The target is a replication protein from Bacillota, possibly represented here by a single domain.

Target sequence: MTDEKRLLTDEHPLIVLPSLAQAVGLNEAIILQQIYYWLQIARKNGTNFRDGHHWTYNTVQQWHDQFPFWGKNTVWRGLHSLERRGLIVTGCFNKLGNDRTKWYRIDFEKLQSLIPQPFTQNGVMPFTQFGVMHLPNLGQP

Starting minibinder sequence: NNNSKFVSKKEVKDYIKKLKKLEKIAEKNPNKISSDGLEFLRDVLDYLEKYVKDGELPENQFKDIKGILKEQLQ

Here is the predicted structure of the unmutated complex.
Amino acid sequence: MTDEKRLLTDEHPLIVLPSLAQAVGLNEAIILQQIYYWLQIARKNGTNFRDGHHWTYNTVQQWHDQFPFWGKNTVWRGLHSLERRGLIVTGCFNKLGNDRTKWYRIDFEKLQSLIPQPFTQNGVMPFTQFGVMHLPNLGQP
Amino acid sequence: NNNSKFVSKKEVKDYIKKLKKLEKIAEKNPNKISSDGLEFLRDVLDYLEKYVKDGELPENQFKDIKGILKEQLQ
């Protein structure tokens, strides 16, 4: 095992932020963090810009592929819960009428109102002005 | 944006009636559906009732939800 492999498997980890999970629910926090990961990629790449925002898109199956330890119903319920609370905004920018792909973005203003930053414990990533999220340090090379 | 078709409110209401009958059967026969499956059924009912009341439901999203629900209840 090399110092490069801080994980038990060679896969992209999902991130659990404890204060976020406490505020919105464990499943919701895992999903929301994954949405944020893709939004950062879209922002860096300058892609998926619609209605003044960057979005990410997936079918429920494509979300489920990232959370294979849940059923599609659990994935759907988590996404639905986030939308009902106003923590994500969904859209439809597909060209084809039978395309099941939904588009997602985070409402950072709403999220910030639920999780005030100033007293977050170490290891929980605070939100920044630009919505950038920092992963906790797990060790140094 | 070319998400072209919405489901009629009548079609959604008819499906809601079917799901409510299924909910009653599941409540009387708790070994026929898991508690997780029943909670999912109830969340789908809540979702569909909001679209009947306040909105428009794209046909592709209605089809997707029906498919997921069928898989869950098998």

All structures and binding outcomes below are computed predictions rather than measurements.

## Step 1: F40T/L48F

The binder is altered by F40T/L48F, and its predicted grip on the target tightens greatly. In its second helix, F40 lies against target N73, W76 and R77, whereas the smaller threonine packs only on R77. Position 48 makes no steady contact before or after. Meanwhile, binder D43 gains packing on target W76, D46 on target H80, and Y47 hydrogen-bonds to target K102. Removing the bulky ring at 40 may let the helix settle differently, although neither replacement is tested alone. Both are carried forward.

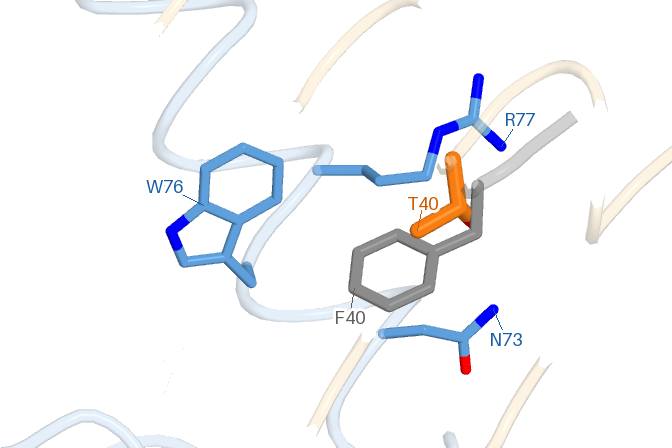
F40T beside target N73, W76 and R77, with the old side chain gray, the new one orange and target residues blue. In every panel, a dashed line is a polar contact in that particular model; only those that persist from model to model count as bonds in the text.

## Step 2: D46E

The variant D46E brings a large loss in predicted affinity. In the second helix, D46 packs on and hydrogen-bonds to target H80. Glutamate keeps the hydrogen bond but moves its packing to target R84, forming a salt bridge, while binder Q61 loses a hydrogen bond to the backbone of target T101. The longer side chain may shift the binder at a cost the salt bridge cannot repay. D46 stays.

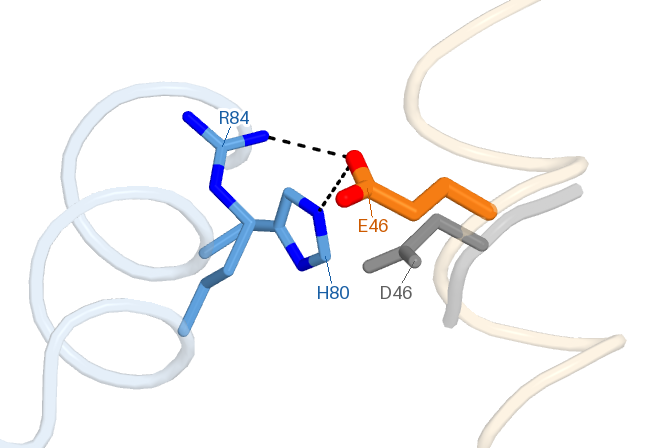
D46E with target H80 and R84.

## Step 3: D46R/K50A

Carrying D46R/K50A, the binder is expected to be much weaker than the best design so far. No reliable pose emerges, so new contacts cannot be read. Arginine replaces the acidic partner of target H80 with a positive charge near target R84, which could be repulsive. Binder K50 only grazes R84, but its contribution cannot be separated. Both replacements are dropped.

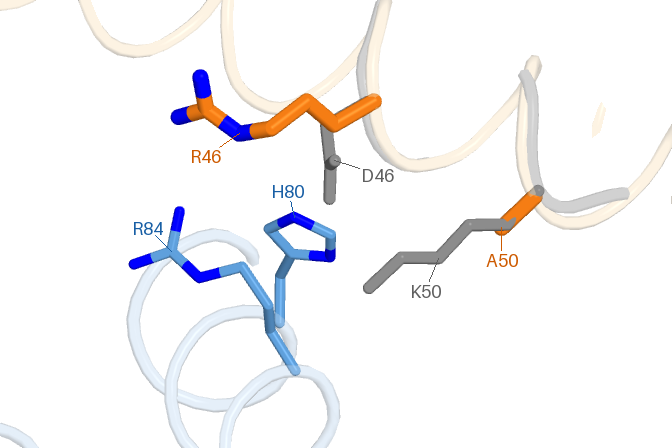
D46R/K50A overlaid on the earlier pose, near target H80 and R84.

## Step 4: D36P/D43W

Introduced into this binder, D36P/D43W is a major setback for predicted binding, leaving its placement uncertain. Binder D43 packs on target W76 and H80 and forms salt bridges with R77 and R84. Tryptophan cannot pair with those charges and needs far more room. Binder D36 has no lasting target contact, but proline could disturb the second helix. Neither is kept.

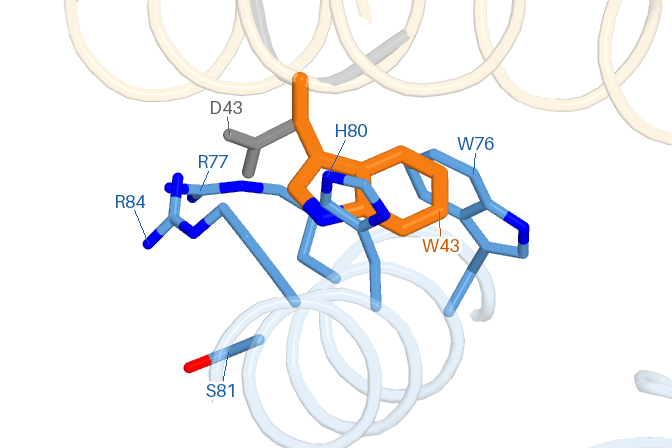
D43W overlaid on the earlier pose, among target W76, R77, H80 and R84.

## Step 5: I68E/Q72Y

I68E/Q72Y appears to impair predicted binding severely, and no dependable complex results. In the binder's third helix, I68 packs on target K72, N73 and W76, while Q72 rests on and hydrogen-bonds to N73. Glutamate puts a charge where a hydrophobic side chain sits, and tyrosine exchanges a flexible amide for a large ring. Either could be responsible, and both are discarded.

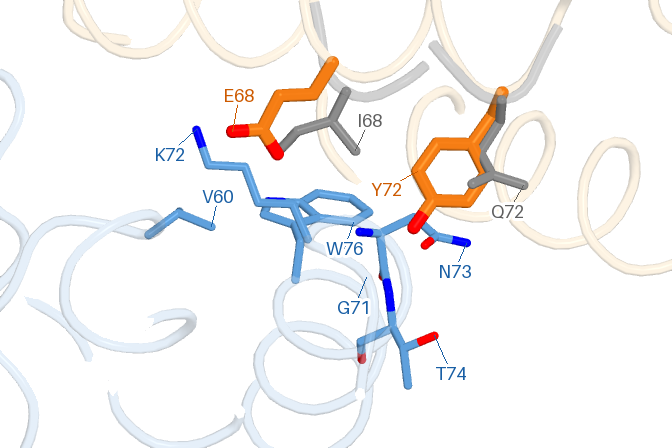
I68E/Q72Y overlaid on the earlier pose, near target K72, N73 and W76.

## Step 6: D46K/Q72L

With D46K/Q72L, modelled binding comes out far weaker than for the best design so far, without a trustworthy pose. Lysine again brings positive charge toward target H80 and R84, and leucine cannot reproduce the side-chain hydrogen bond from binder Q72 to target N73. The pair is set aside. Alongside steps 2 and 3, this suggests that position 46 suits a short acid.

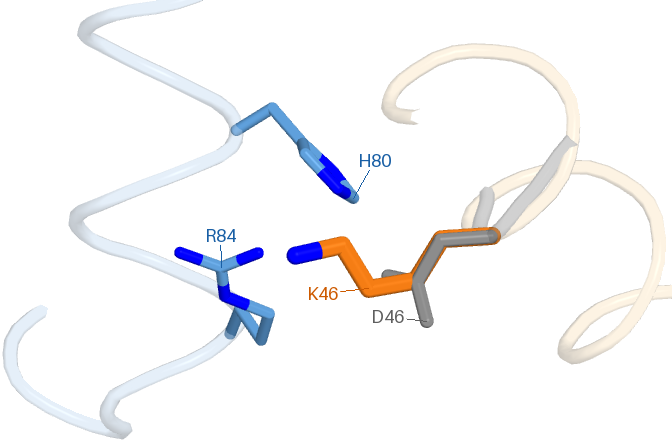
D46K overlaid on the earlier pose, beside target H80 and R84.

## Step 7: S4F/D43E

The replacements S4F/D43E greatly loosen the predicted grip, and the binder has no well-defined position. S4, in its N-terminal loop, only brushes target D99, and phenylalanine adds considerable bulk there. Glutamate preserves the charge of D43 but lengthens its reach, possibly spoiling the fit with target R77 and R84. The two effects cannot be distinguished, and neither replacement is retained.

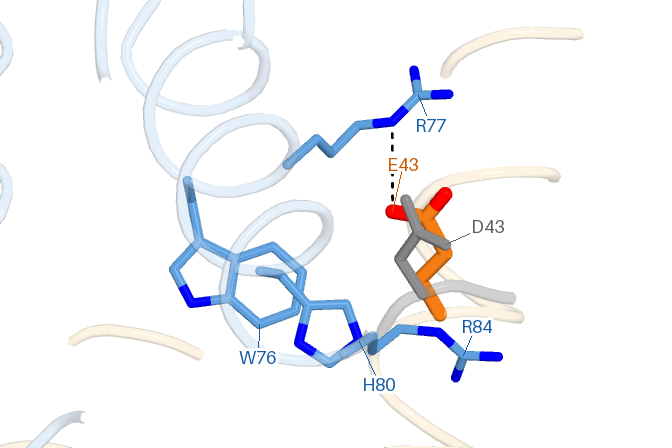
D43E with target W76, R77, H80 and R84.

## Step 8: N60G

For N60G, predicted affinity is about level with the best design so far. In the third helix, N60 hydrogen-bonds to target D99 and packs on D99 and R100, both of which glycine scarcely reaches. Binder Q61 exchanges packing on R100 for a hydrogen bond to its backbone, I68 gains target V60, and D46 loses packing on target H80. These shifts may cancel out. N60 remains for the next step.

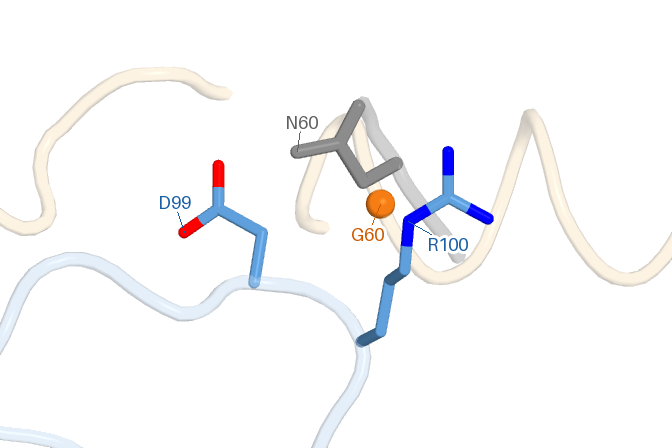
N60G beside target D99 and R100.

## Step 9: P58V

Carrying P58V, the binder is predicted to bind much like the best design so far. Proline and valine both pack on target D99 from the loop preceding the third helix. A compact nonpolar side chain seems sufficient, without any special need for the proline ring. P58 stays.

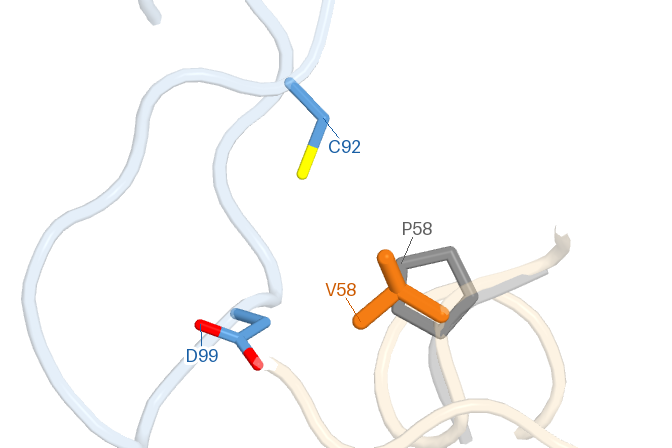
P58V near target C92 and D99.

## Step 10: N2H/N3V

Introducing N2H/N3V sets predicted binding back sharply and yields no credible pose. In the binder's N-terminal loop, N2 has no stable target contact and N3 only skims target L96 and G97. Such light contacts do not explain so large a loss. Both asparagines are retained.

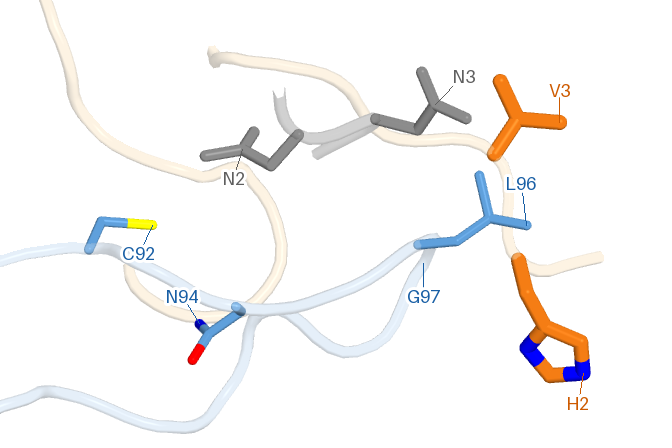
N2H/N3V overlaid on the earlier pose, near target N94, L96 and G97.

## Step 11: V44Y

V44Y appears, in the prediction, to weaken binding greatly, and the complex becomes uncertain. Valine in the second helix packs on target W76, which binder D43, Y47, I65 and I68 also contact. Tyrosine probably finds too little room in this crowded patch. V44 is kept.

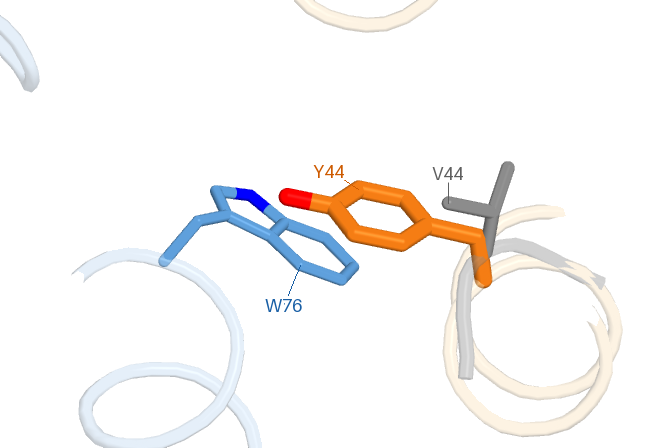
V44Y overlaid on the earlier pose, beside target W76.

## Step 12: E39A

With E39A, computed binding comes out stronger than for the best design so far. Glutamate in the second helix forms a salt bridge with target R77, which alanine hardly touches. The contacts do not explain the gain, though binder D43 also pairs with R77 and may make another acid unnecessary. E39A is carried forward.

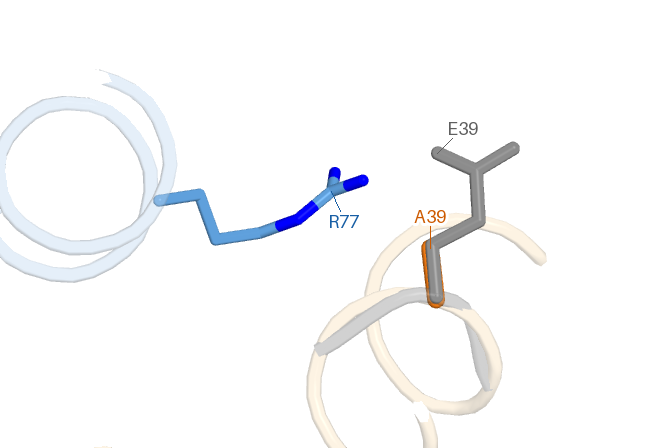
E39A beside target R77.

## Step 13: S4I/N60G

The binder is altered by S4I/N60G, and its predicted grip tightens. Where serine only brushes target D99, isoleucine packs on N94 and D99. Glycine gives up the side-chain contacts of N60 but hydrogen-bonds through its backbone to target D99 and R100. Binder Q61 now bonds to D99 backbone to backbone, while T40 loses the contact it has by this stage with target N73. Because N60G alone is neutral in step 8, I4 is the likelier source of the gain, although the background differs and the two may cooperate. Both are carried forward.

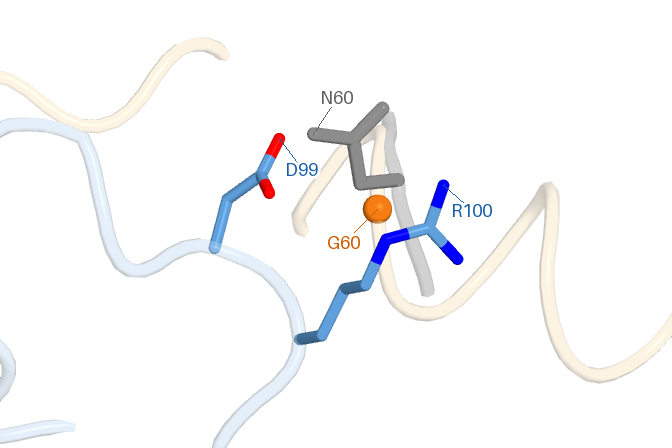
N60G with target D99 and R100.

## Step 14: I65V

The variant I65V leaves predicted affinity essentially unchanged. The shorter valine still packs on target W76 from the third helix, although binder Y47 loses its hydrogen bond to target K102. Either branched hydrophobic residue seems adequate here, and I65 stays.

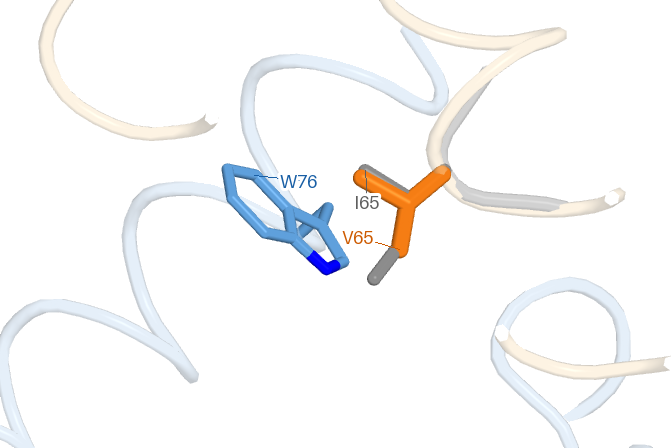
I65V against target W76.

## Step 15: I4E/G60D

Carrying I4E/G60D, the binder is expected to be far weaker than the best design so far. E4 loses the packing on target N94 and D99 and merely grazes G97. D60 packs on target R100 but lacks glycine's backbone hydrogen bonds. Binder P58 also loses D99, and Q61 loses its bonds to the backbone of D99 and T101. Added negative charge near target D99 plausibly pushes this loop away. Both replacements are dropped.

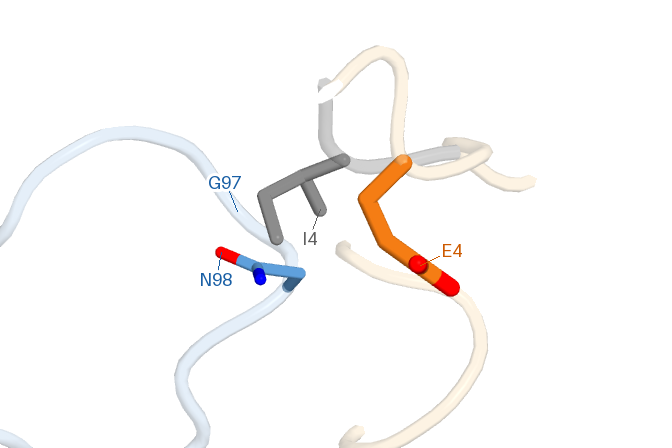
I4E near target G97 and N98, with the old binder overlaid on the new pose.

## Step 16: Y47W/I68P

Introduced together, Y47W/I68P is a severe setback for modelled binding, with no convincing pose. Binder Y47 packs on target W76 and H80 and hydrogen-bonds to K102, while tryptophan is larger and lacks the hydroxyl. Proline may both distort the third helix and remove the packing of I68 on target K72, N73 and W76. Neither is adopted.

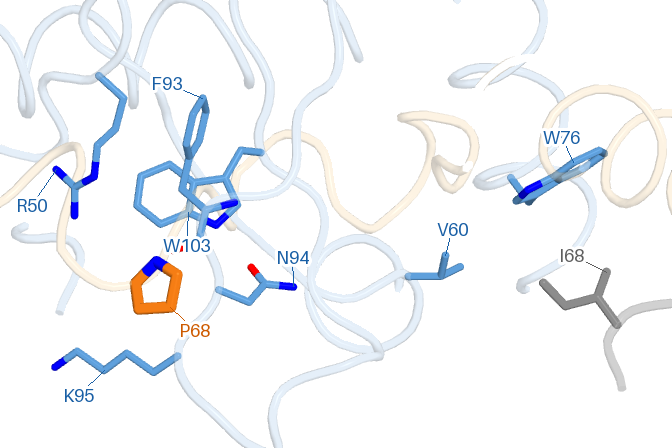
I68P overlaid on the earlier pose, with target residues including V60 and W76.

## Step 17: N2Q

N2Q appears to have no real effect on predicted binding. Binder N2 now hydrogen-bonds to the backbone of target N94 and K95, whereas the longer glutamine only skims K95, L96 and G97. These bonds at the end of the chain seem to contribute little. N2 is retained.

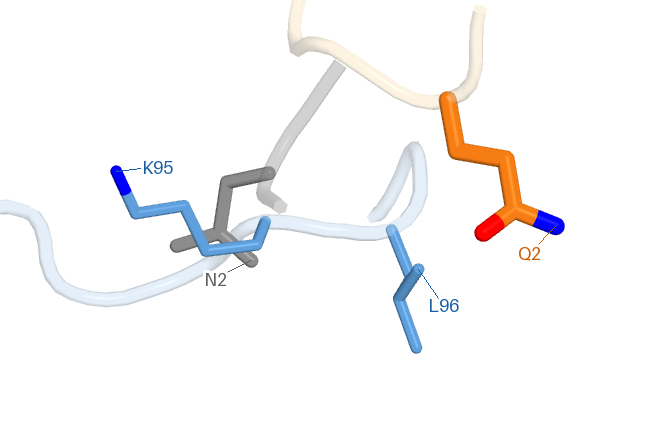
N2Q near target K95 and L96, with the old binder overlaid on the new pose.

## Step 18: I4W/D64Q

With I4W/D64Q, predicted binding comes out much weaker than for the best design so far, and the pose is unresolved. Tryptophan may be too large where I4 meets target N94 and D99. In the third helix, D64 packs on target R100 and forms a salt bridge that neutral glutamine cannot make. Either could account for the loss, and both are discarded.

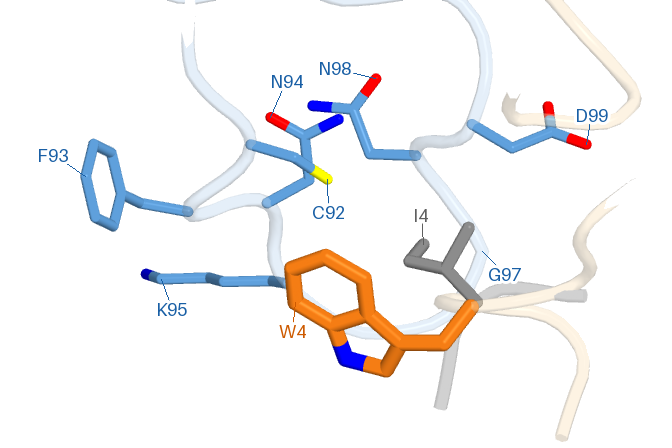
I4W overlaid on the earlier pose, near target N94, G97 and D99.

## Step 19: A39K/E59K

The replacements A39K/E59K leave the predicted grip about as it is. K39 packs on target R77 despite their like charges, and position 59 only grazes target D99 with either residue. Binder I4 gains packing on target G97, and G60 a backbone-to-backbone bond with D99. Both replaced positions seem peripheral enough to tolerate lysine, but the pair is not carried forward.

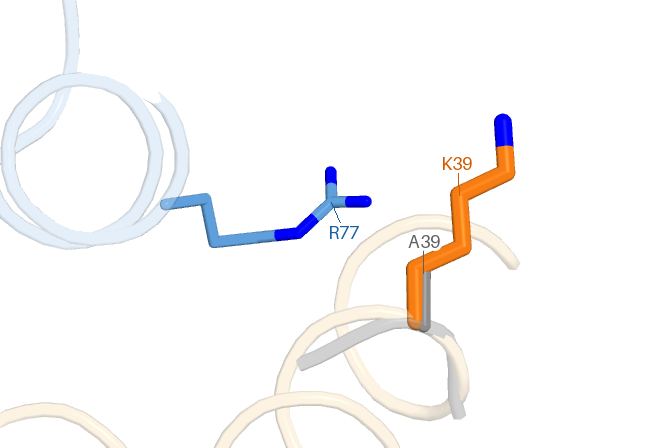
A39K beside target R77.

## What the target wants from a binder

The best design overall comes from step 13 and carries S4I/E39A/F40T/L48F/N60G. Its modelled interface is confident, and it is predicted to bind far better than the starting design.

Final sequence: NNNIKFVSKKEVKDYIKKLKKLEKIAEKNPNKISSDGLATLRDVLDYFEKYVKDGELPEGQFKDIKGILKEQLQ

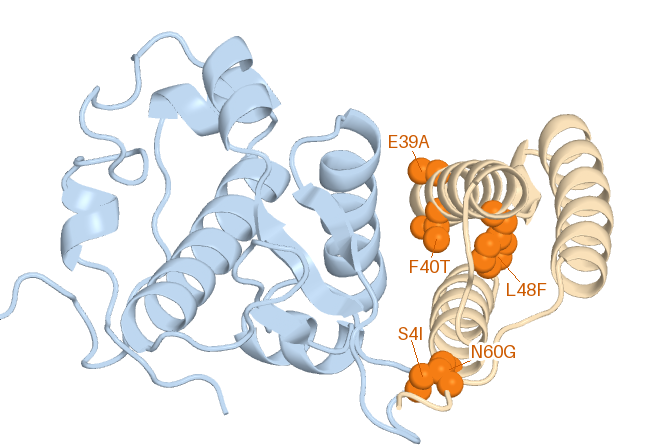
The final complex, with the target pale blue, the binder pale orange and side chains that differ from the start as orange spheres.

On the target's helical surface, the predictions favor hydrophobic packing around W76, supplied by a small V44, aromatic Y47, isoleucine or valine at 65, and I68. Beside this patch, they favor short acids: binder D43 for target R77 and R84, and D46 for target H80. Binder Q72 offers an amide to target N73, while alanine outperforms glutamate at 39. T40 and F48 are supported as a pair.

Along the target loop from N94 to T101, the predictions favor a medium hydrophobic residue at binder position 4, backbone hydrogen bonds from G60 and Q61, and acidic D64 facing target R100. Position 58 accepts proline or valine.

The clearest things to avoid are tyrosine at 44 and glutamate at 46, each predicted to be very costly alone. Paired replacements also argue, less directly, against positive charge at 46, longer side chains at 43, aromatics at 4, acids near target D99, prolines in the binding helices, and losing the side chains of I68, Q72 or D64. An extra salt bridge is no guarantee of better predicted binding, and fit appears to matter more.